Engineer: The target is a DUF5615 domain-containing protein from Halobacteria: MRLLADENCRPAHVSALGSAGHDVKRVGALLEKGASDGAVLAAGRDTGRIVVTYDRKDFAGVTDHVGVFIADEGMAPRDVRRTVERVDRAYPSLDDVVEFLADWH

The starting antibody Fv, numbered sequentially along each chain (H: heavy, L: light, target residues unprefixed), is: VH: QVQLVQSGAEVKKPGASVKVSCKASGYKLIDHPLNWMRQAPGQGLEWMGWINPYTGEITYADKFQGRVTFTLDTSISTAYMELSRLRSDDTAVYYCARSVHVFSLLIANKWGQGTLVTVSS VL: DVVMTQSPLSLPVTLGQPASISCRSSQSLLNSRGFNVLHWYLQKPGQSPQLLIYLASSRLWGVPDRFSGSGSGTDFTLKISRVEAEDVGVYYCMQGYETPYTFGQGTKLEIK

Predicted structure:
Amino acid sequence: MRLLADENCRPAHVSALGSAGHDVKRVGALLEKGASDGAVLAAGRDTGRIVVTYDRKDFAGVTDHVGVFIADEGMAPRDVRRTVERVDRAYPSLDDVVEFLADWH
Amino acid sequence: QVQLVQSGAEVKKPGASVKVSCKASGYKLIDHPLNWMRQAPGQGLEWMGWINPYTGEITYADKFQGRVTFTLDTSISTAYMELSRLRSDDTAVYYCARSVHVFSLLIANKWGQGTLVTVSS
Amino acid sequence: DVVMTQSPLSLPVTLGQPASISCRSSQSLLNSRGFNVLHWYLQKPGQSPQLLIYLASSRLWGVPDRFSGSGSGTDFTLKISRVEAEDVGVYYCMQGYETPYTFGQGTKLEIK
Repeated sequence: MRLLADENCRPAHVSALGSAGHDVKRVGALLEKGASDGAVLAAGRDTGRIVVTYDRKDFAGVTDHVGVFIADEGMAPRDVRRTVERVDRAYPSLDDVVEFLADWH
Repeated sequence: QVQLVQSGAEVKKPGASVKVSCKASGYKLIDHPLNWMRQAPGQGLEWMGWINPYTGEITYADKFQGRVTFTLDTSISTAYMELSRLRSDDTAVYYCARSVHVFSLLIANKWGQGTLVTVSS
Repeated sequence: DVVMTQSPLSLPVTLGQPASISCRSSQSLLNSRGFNVLHWYLQKPGQSPQLLIYLASSRLWGVPDRFSGSGSGTDFTLKISRVEAEDVGVYYCMQGYETPYTFGQGTKLEIK
């Protein structure tokens, strides 16, 4: 799947997703430093990328995006990969879907 | 972007049936569960049930069980609600509403414009 | 069925002043994963309902930050810090904890 990793995402988590064959870009490749959550969501929508973030706060507002995954910063990299795959299998479309990956162990 | 456009107002006699349509655009109807609600004039909202087109699951609220049927025609991106054996207290505005998953919970986040059904003799 | 009770049912407010709406459920809406499955809708005059707050306290994207939701279990509150003319309408709480999903009676907010 196509993913957009928030600037705070650990390199190990990003690498695990890339090694699983996902097309992962970081927010810094698309947006200026300090971009708002709204700008990150808009960039995800405009590029067709599911947002991956650790920030539970301010991911209210669940329309007009192609998906949001909220990871736990402490998750093992293999568990981030596995839970992303499980969420992907569970929904016919991730449009407007927001999920905590930690709930999908 | 997401829109739900419902059929026009209807006037029915007691004992008749009504079929309200709900046409989806800006998303694929198969991808999200669809709720049906109603609102009697000057009154609050009442959930009638939902259809999950991906799983095939349909739930009717007990109050409407046996009188209501939800169907889909995905070829024209349209959902239908049919309510039979109409009574005067079925006079209401009927709404379709799309749900999305947030933390594995279903949240109705987009509503159609409503369809007034008037049941009078 | 879960009964949702709102108060007040009528809420006249001076423009620019705060407003507070209470919603009480007949049973806890706190699920096993720690979410309060309670949502707030606004129905503006002549319009269909629109989602404002989901899961008790999460504001839908695009909803002004003057709206806030709080509460847990059986007791929930919607607050508007400074009422504007566009906030006029009927506010509903809804439980999504178990079917049949049920709404409060509504609170009609008016500018006095």

Analyst: The structures and binding outcomes discussed here are all computed predictions, not measurements.

Engineer: L:R33 in CDR-L1 just grazes target D103. Tighter or looser predicted binding after L:R33->N?

Analyst: Looser. Asparagine still grazes D103, but losing the positive charge probably weakens the attraction to that acidic residue.

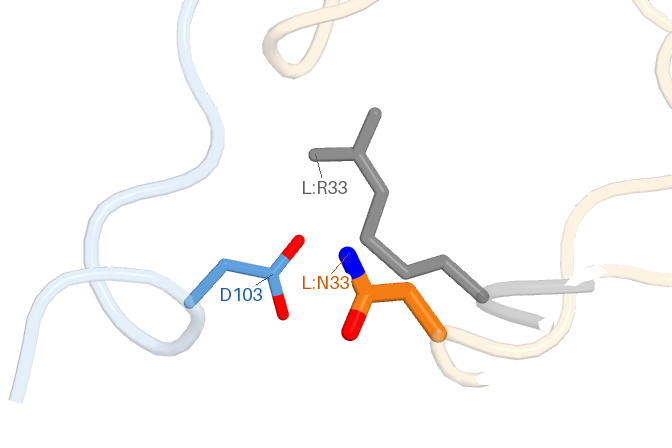
L:R33->N beside target D103, with the old side chain gray, the new one orange and the target blue. The close-ups each come from a single predicted structure, whose polar contacts are dashed; some don't hold up in repeat predictions, and the text doesn't count them.

Engineer: H:F103 in CDR-H3 lies against I70, V98, E99 and F100, and its backbone hydrogen-bonds to that of V98. Could you tell me whether H:F103->A improves predicted affinity?

Analyst: No, predicted affinity drops, and the antibody cannot be placed reliably. The ring likely supplies packing against the target's strands that a methyl group cannot replace.

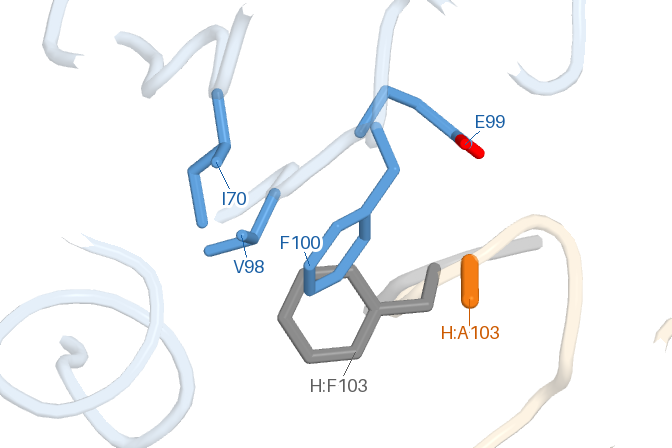
H:F103->A with target I70, V98, E99 and F100.

Engineer: Assume L:R59->S is introduced in CDR-L2, where the arginine brushes G61. Is binding predicted to drop?

Analyst: Yes, it's predicted to drop, and the binding geometry is uncertain. So faint a contact doesn't explain the loss.

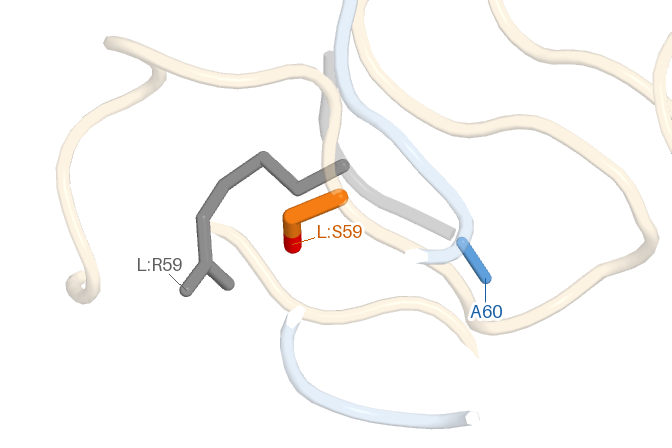
L:R59->S near target A60.

Engineer: H:D31 in CDR-H1 rests against S93 in a target loop. Is predicted binding better after H:D31->L, or not?

Analyst: Not better. It's worse, with no dependable picture of the contacts. A greasy leucine may be a poor neighbour for that polar serine.

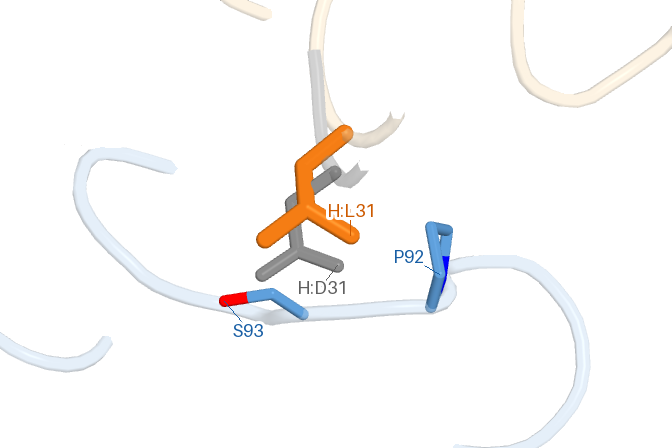
H:D31->L with target P92 and S93.

Engineer: L:L60 in CDR-L2 makes only slight contact with G61. Would L:L60->K count as affinity-maturing?

Analyst: No, it erodes predicted affinity severely, and the complex has no clear arrangement. Perhaps this spot tolerates a charge poorly.

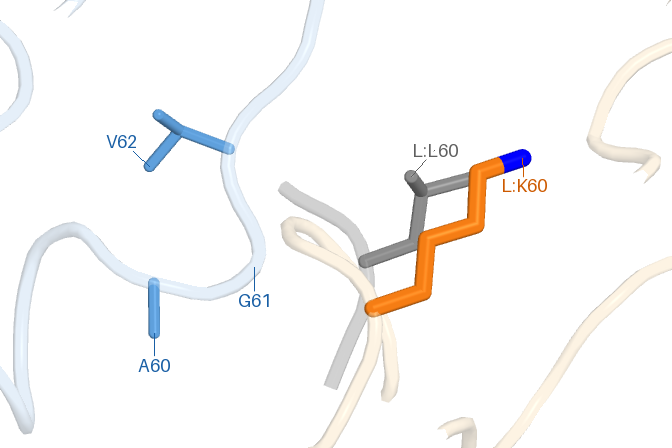
L:L60->K with target A60, G61 and V62.

Engineer: At that same leucine beside G61, does L:L60->W tend to improve or spoil binding?

Analyst: It's predicted to spoil it badly, again without a trustworthy placement. Since both a charged chain and a bulky ring fare poorly, the site may need leucine's moderate size as well as its nonpolar character.

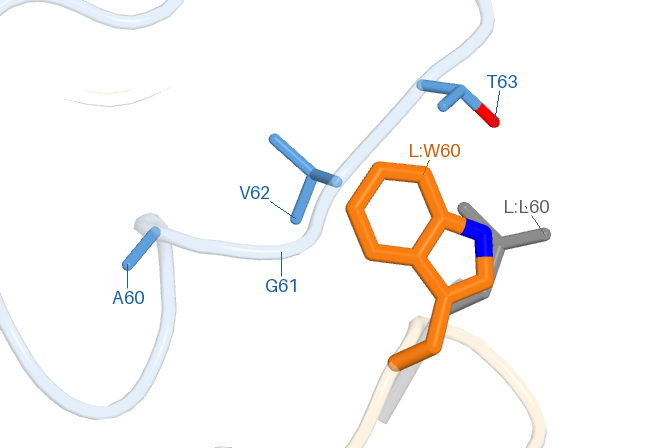
L:L60->W with target A60, G61, V62 and T63.

Engineer: H:T55 in CDR-H2 has no lasting target contact, while H:S104 in CDR-H3 hydrogen-bonds to E99 through both backbone and side chain. Tighter or looser after H:T55->N with H:S104->G?

Analyst: Much looser in the prediction, with the contacts unresolved. Glycine removes the hydroxyl and may make the loop floppier, though this mutant cannot separate the two mutations.

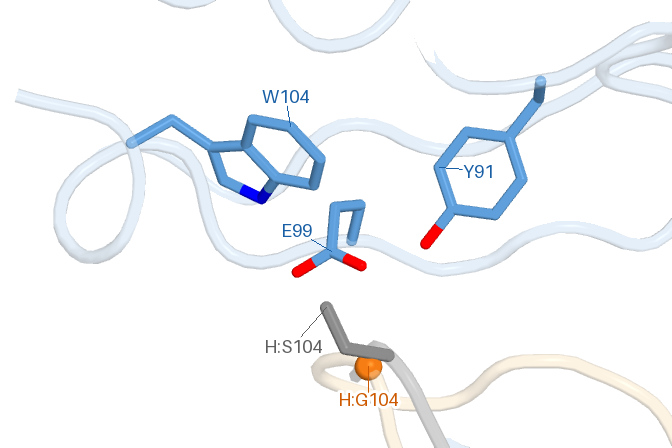
H:S104->G with target Y91, E99 and W104.

Engineer: H:N109 in CDR-H3 lightly touches T63. Can you tell me whether H:N109->Q improves affinity?

Analyst: No, computed affinity drops, and the antibody's position is doubtful. Glutamine is the same amide on a longer stalk, and the marginal contact offers no explanation.

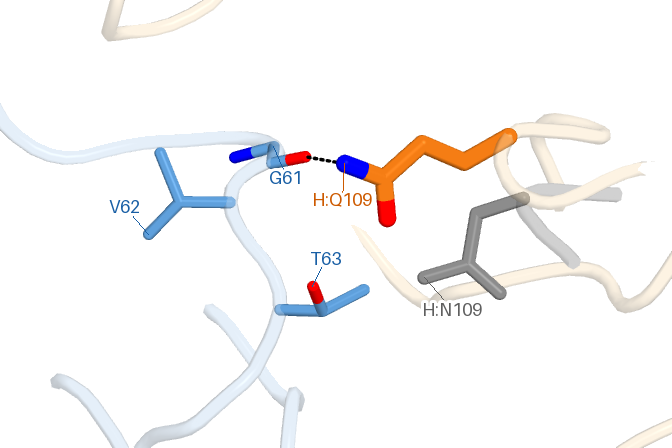
H:N109->Q with target G61, V62 and T63.

Engineer: Suppose L:F35->Y is introduced in CDR-L1, where the phenylalanine leans on F100. Is binding predicted to drop?

Analyst: No, it's predicted to rise sharply, making this the best design so far. The tyrosine sits against D103 and hydrogen-bonds to it, while L:L60 gains contact with T63. The added hydroxyl probably gives the carboxylate a partner without sacrificing the aromatic ring.

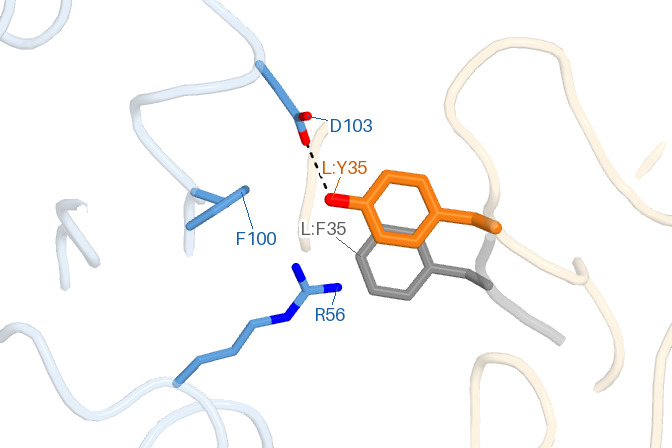
L:F35->Y with target R56, F100 and D103.

Engineer: In that design, framework residue L:Y54 touches G61 and hydrogen-bonds to the backbone of A60 and G61, while L:S58 in CDR-L2 has no consistent contact. Is predicted binding better after L:Y54->W with L:S58->V, or not?

Analyst: Better, yes, so both join L:Y35 in the best design so far. Tryptophan keeps the A60 bond and G61 packing, though not the G61 bond, and valine now meets A60. More nonpolar surface plausibly suits these small target residues, but neither mutation can take the credit alone.

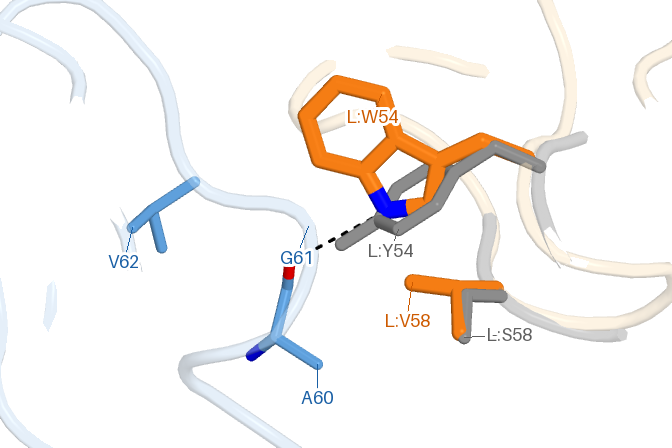
L:Y54->W and L:S58->V with target A60, G61 and V62.

Engineer: H:V100 in CDR-H3 presses on D96, and L:R59 skims G61. Would H:V100->I with L:R59->G be considered affinity-maturing?

Analyst: No, the pair erodes modelled affinity heavily. Both contacts persist and L:W54 even gains packing against A60, so the contacts don't account for it. Both mutants lacking L:R59 lose ground, which hints that the arginine matters.

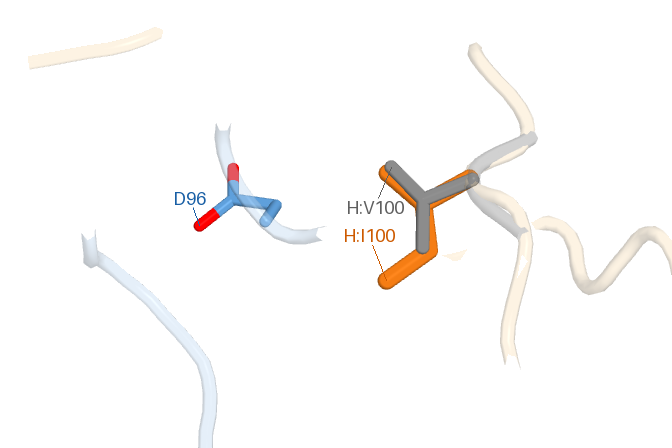
H:V100->I beside target D96.

Engineer: H:F103 now reaches A60 as well as I70, V98, E99 and F100. Does H:F103->S tend to improve or spoil predicted binding?

Analyst: It spoils it greatly. Serine keeps only the V98 backbone bond and the F100 contact, and L:W61 loses its contact with D37. As with alanine, a small side chain apparently leaves this largely hydrophobic patch uncovered, and backbone pairing cannot compensate.

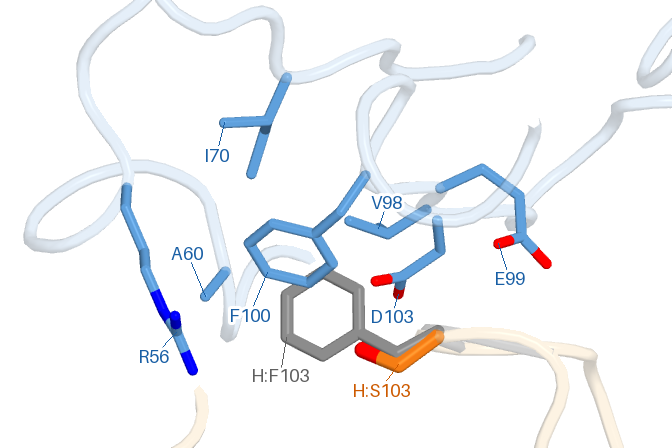
H:F103->S with target residues including A60, I70, V98 and F100.

Engineer: H:V102 in CDR-H3 sits against V98, and H:S104 bonds to E99. Tighter or looser predicted binding after H:V102->L with H:S104->K?

Analyst: Looser. Leucine still meets V98. Lysine keeps its backbone bond to E99 and trades the side-chain one for a bond to the D103 backbone and contact with W104, while L:R33 gains a salt bridge to D103. These gains don't explain the decline; leucine might fit less well, but its effect isn't isolated.

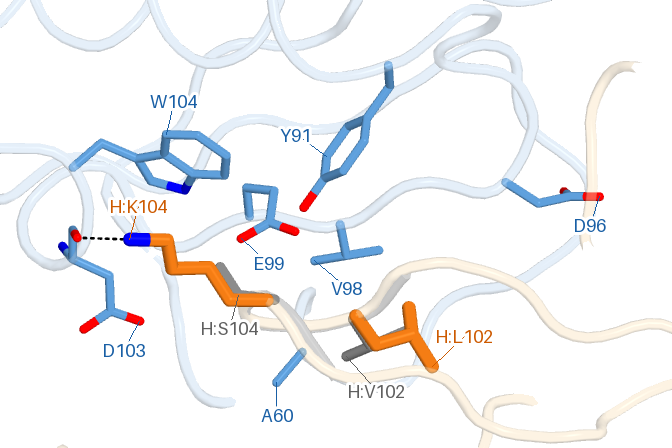
H:V102->L and H:S104->K with target residues including V98, E99, D103 and W104.

Engineer: H:I30 in CDR-H1 scarcely reaches P92, and H:V102 has its V98 contact. Could you say whether H:I30->N with H:V102->Y improves affinity?

Analyst: No, expected affinity drops steeply, and no reliable complex emerges. Tyrosine may crowd the target strand, although losing the isoleucine could also contribute.

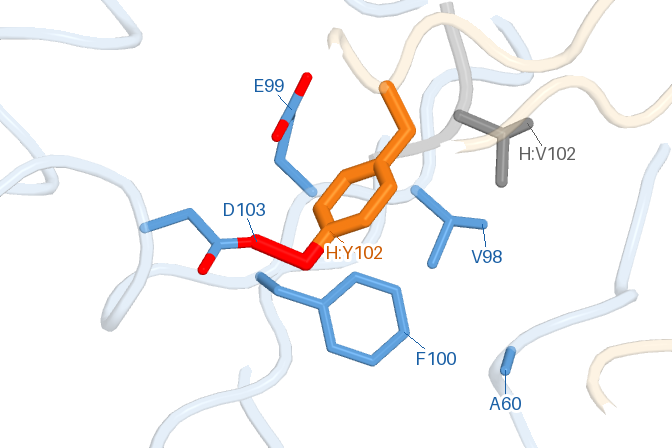
H:V102->Y with target A60, V98, E99, F100 and D103.

Engineer: H:H32 in CDR-H1 hydrogen-bonds to the D95 backbone, and H:T55 has no regular partner on the target. Assume H:H32->K and H:T55->N are introduced. Is binding predicted to drop?

Analyst: No, it's predicted to stay about level, and neither is kept. Lysine bonds to the backbone of both S93 and D95, while asparagine makes no lasting contact. The extra bond may only repay the cost of ordering a flexible chain. This also suggests that glycine was the costlier partner when H:T55->N came with H:S104->G.

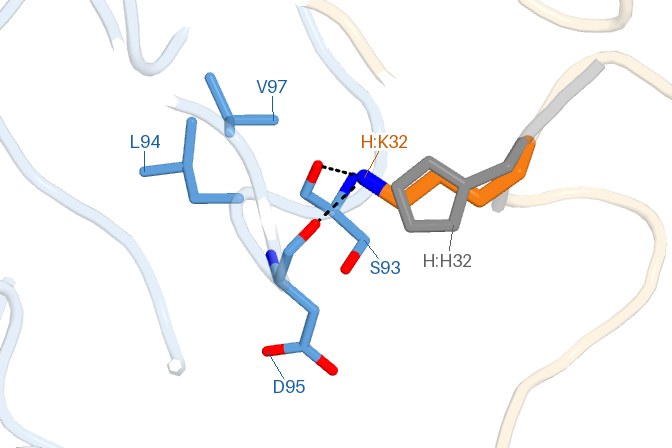
H:H32->K with target S93, L94, D95 and V97.

Engineer: In CDR-H3, H:R98 forms a salt bridge with D96, and H:V102 touches V98. Is predicted binding better after H:R98->E with H:V102->W, or not?

Analyst: It's far worse, and the docking is uncertain. Glutamate would likely repel D96, and tryptophan may be too bulky; either or both could be responsible.

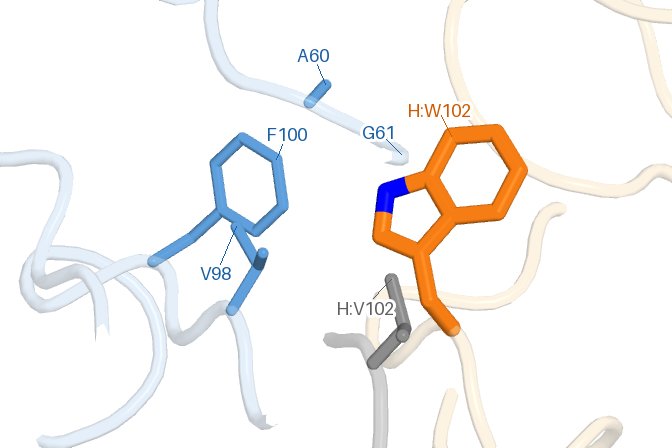
H:V102->W with target A60, G61, V98 and F100.

Engineer: Given the serine's hydrogen bonds to E99, would H:S104->R be an affinity-maturing change?

Analyst: Yes, it matures predicted affinity and is carried into the best design so far. Arginine keeps its backbone bond to E99, gives up the side-chain one, bonds to the D103 backbone and lies along D103 and W104. Reaching that helix probably helps. Lysine makes similar contacts, so that mutant's decline may reflect the accompanying H:V102->L, or the lack of arginine's broad, flat tip.

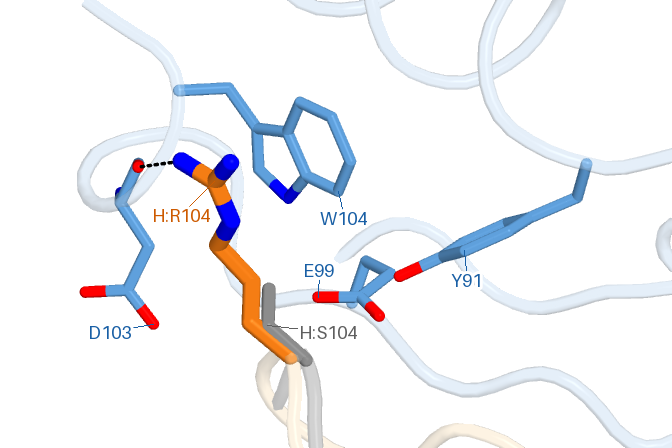
H:S104->R with target Y91, E99, D103 and W104.

Engineer: H:F103 still nestles among A60, I70, V98, E99 and F100. Does H:F103->Y tend to improve or spoil binding?

Analyst: It's predicted to spoil it. All those contacts and the V98 backbone bond remain, so they give no reason. Possibly the hydroxyl is buried without a partner, unlike that of L:Y35.

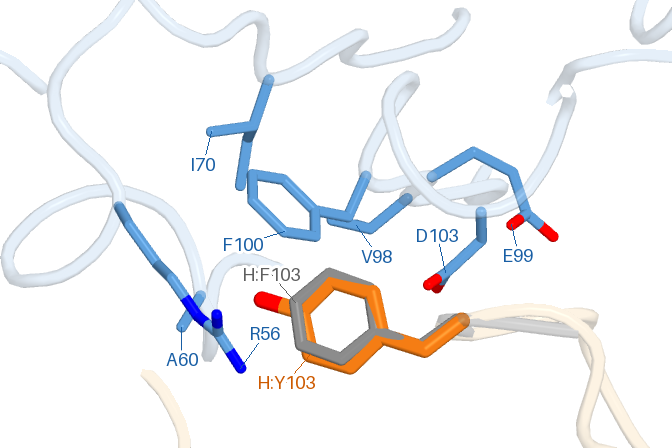
H:F103->Y with target residues including A60, I70, V98 and F100.

Engineer: Which design is best overall?

Analyst: The one carrying L:F35->Y, L:Y54->W, L:S58->V and H:S104->R. It is predicted to bind far better than the starting antibody, and its interface is modelled with confidence. Its sequence is: VH: QVQLVQSGAEVKKPGASVKVSCKASGYKLIDHPLNWMRQAPGQGLEWMGWINPYTGEITYADKFQGRVTFTLDTSISTAYMELSRLRSDDTAVYYCARSVHVFRLLIANKWGQGTLVTVSS VL: DVVMTQSPLSLPVTLGQPASISCRSSQSLLNSRGYNVLHWYLQKPGQSPQLLIWLASVRLWGVPDRFSGSGSGTDFTLKISRVEAEDVGVYYCMQGYETPYTFGQGTKLEIK

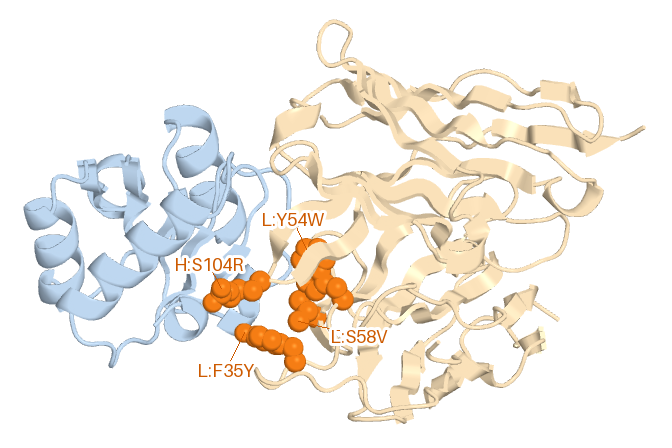
The whole final complex, with the target pale blue, the binder pale orange and the mutated side chains as orange spheres.

Engineer: What does this target want from a binder?

Analyst: The predictions favor a CDR-H3 that pairs with the target strand at V98 through the backbones of H:H101 and H:F103, with phenylalanine covering the patch around I70 and F100. Around that core, they favor positive charges and hydrogen-bond donors near the acidic residues: H:R98 at D96, L:Y35 and L:R33 at D103, and H:R104 reaching D103 and W104. Along A60 to T63, they favor aromatic and nonpolar side chains, namely L:W54 together with L:V58, plus L:L60 and L:W61, which also meets the helix at D37, G38 and L41.

They disfavor shrinking H:F103 or giving it a hydroxyl, putting lysine or tryptophan at L:L60, and removing L:R33 or L:R59. Enlarging H:V102 and reversing the charge of H:R98 also look risky, though that evidence comes only from paired mutations. Even residues with little contact, such as H:D31 and H:N109, should not be assumed free to change.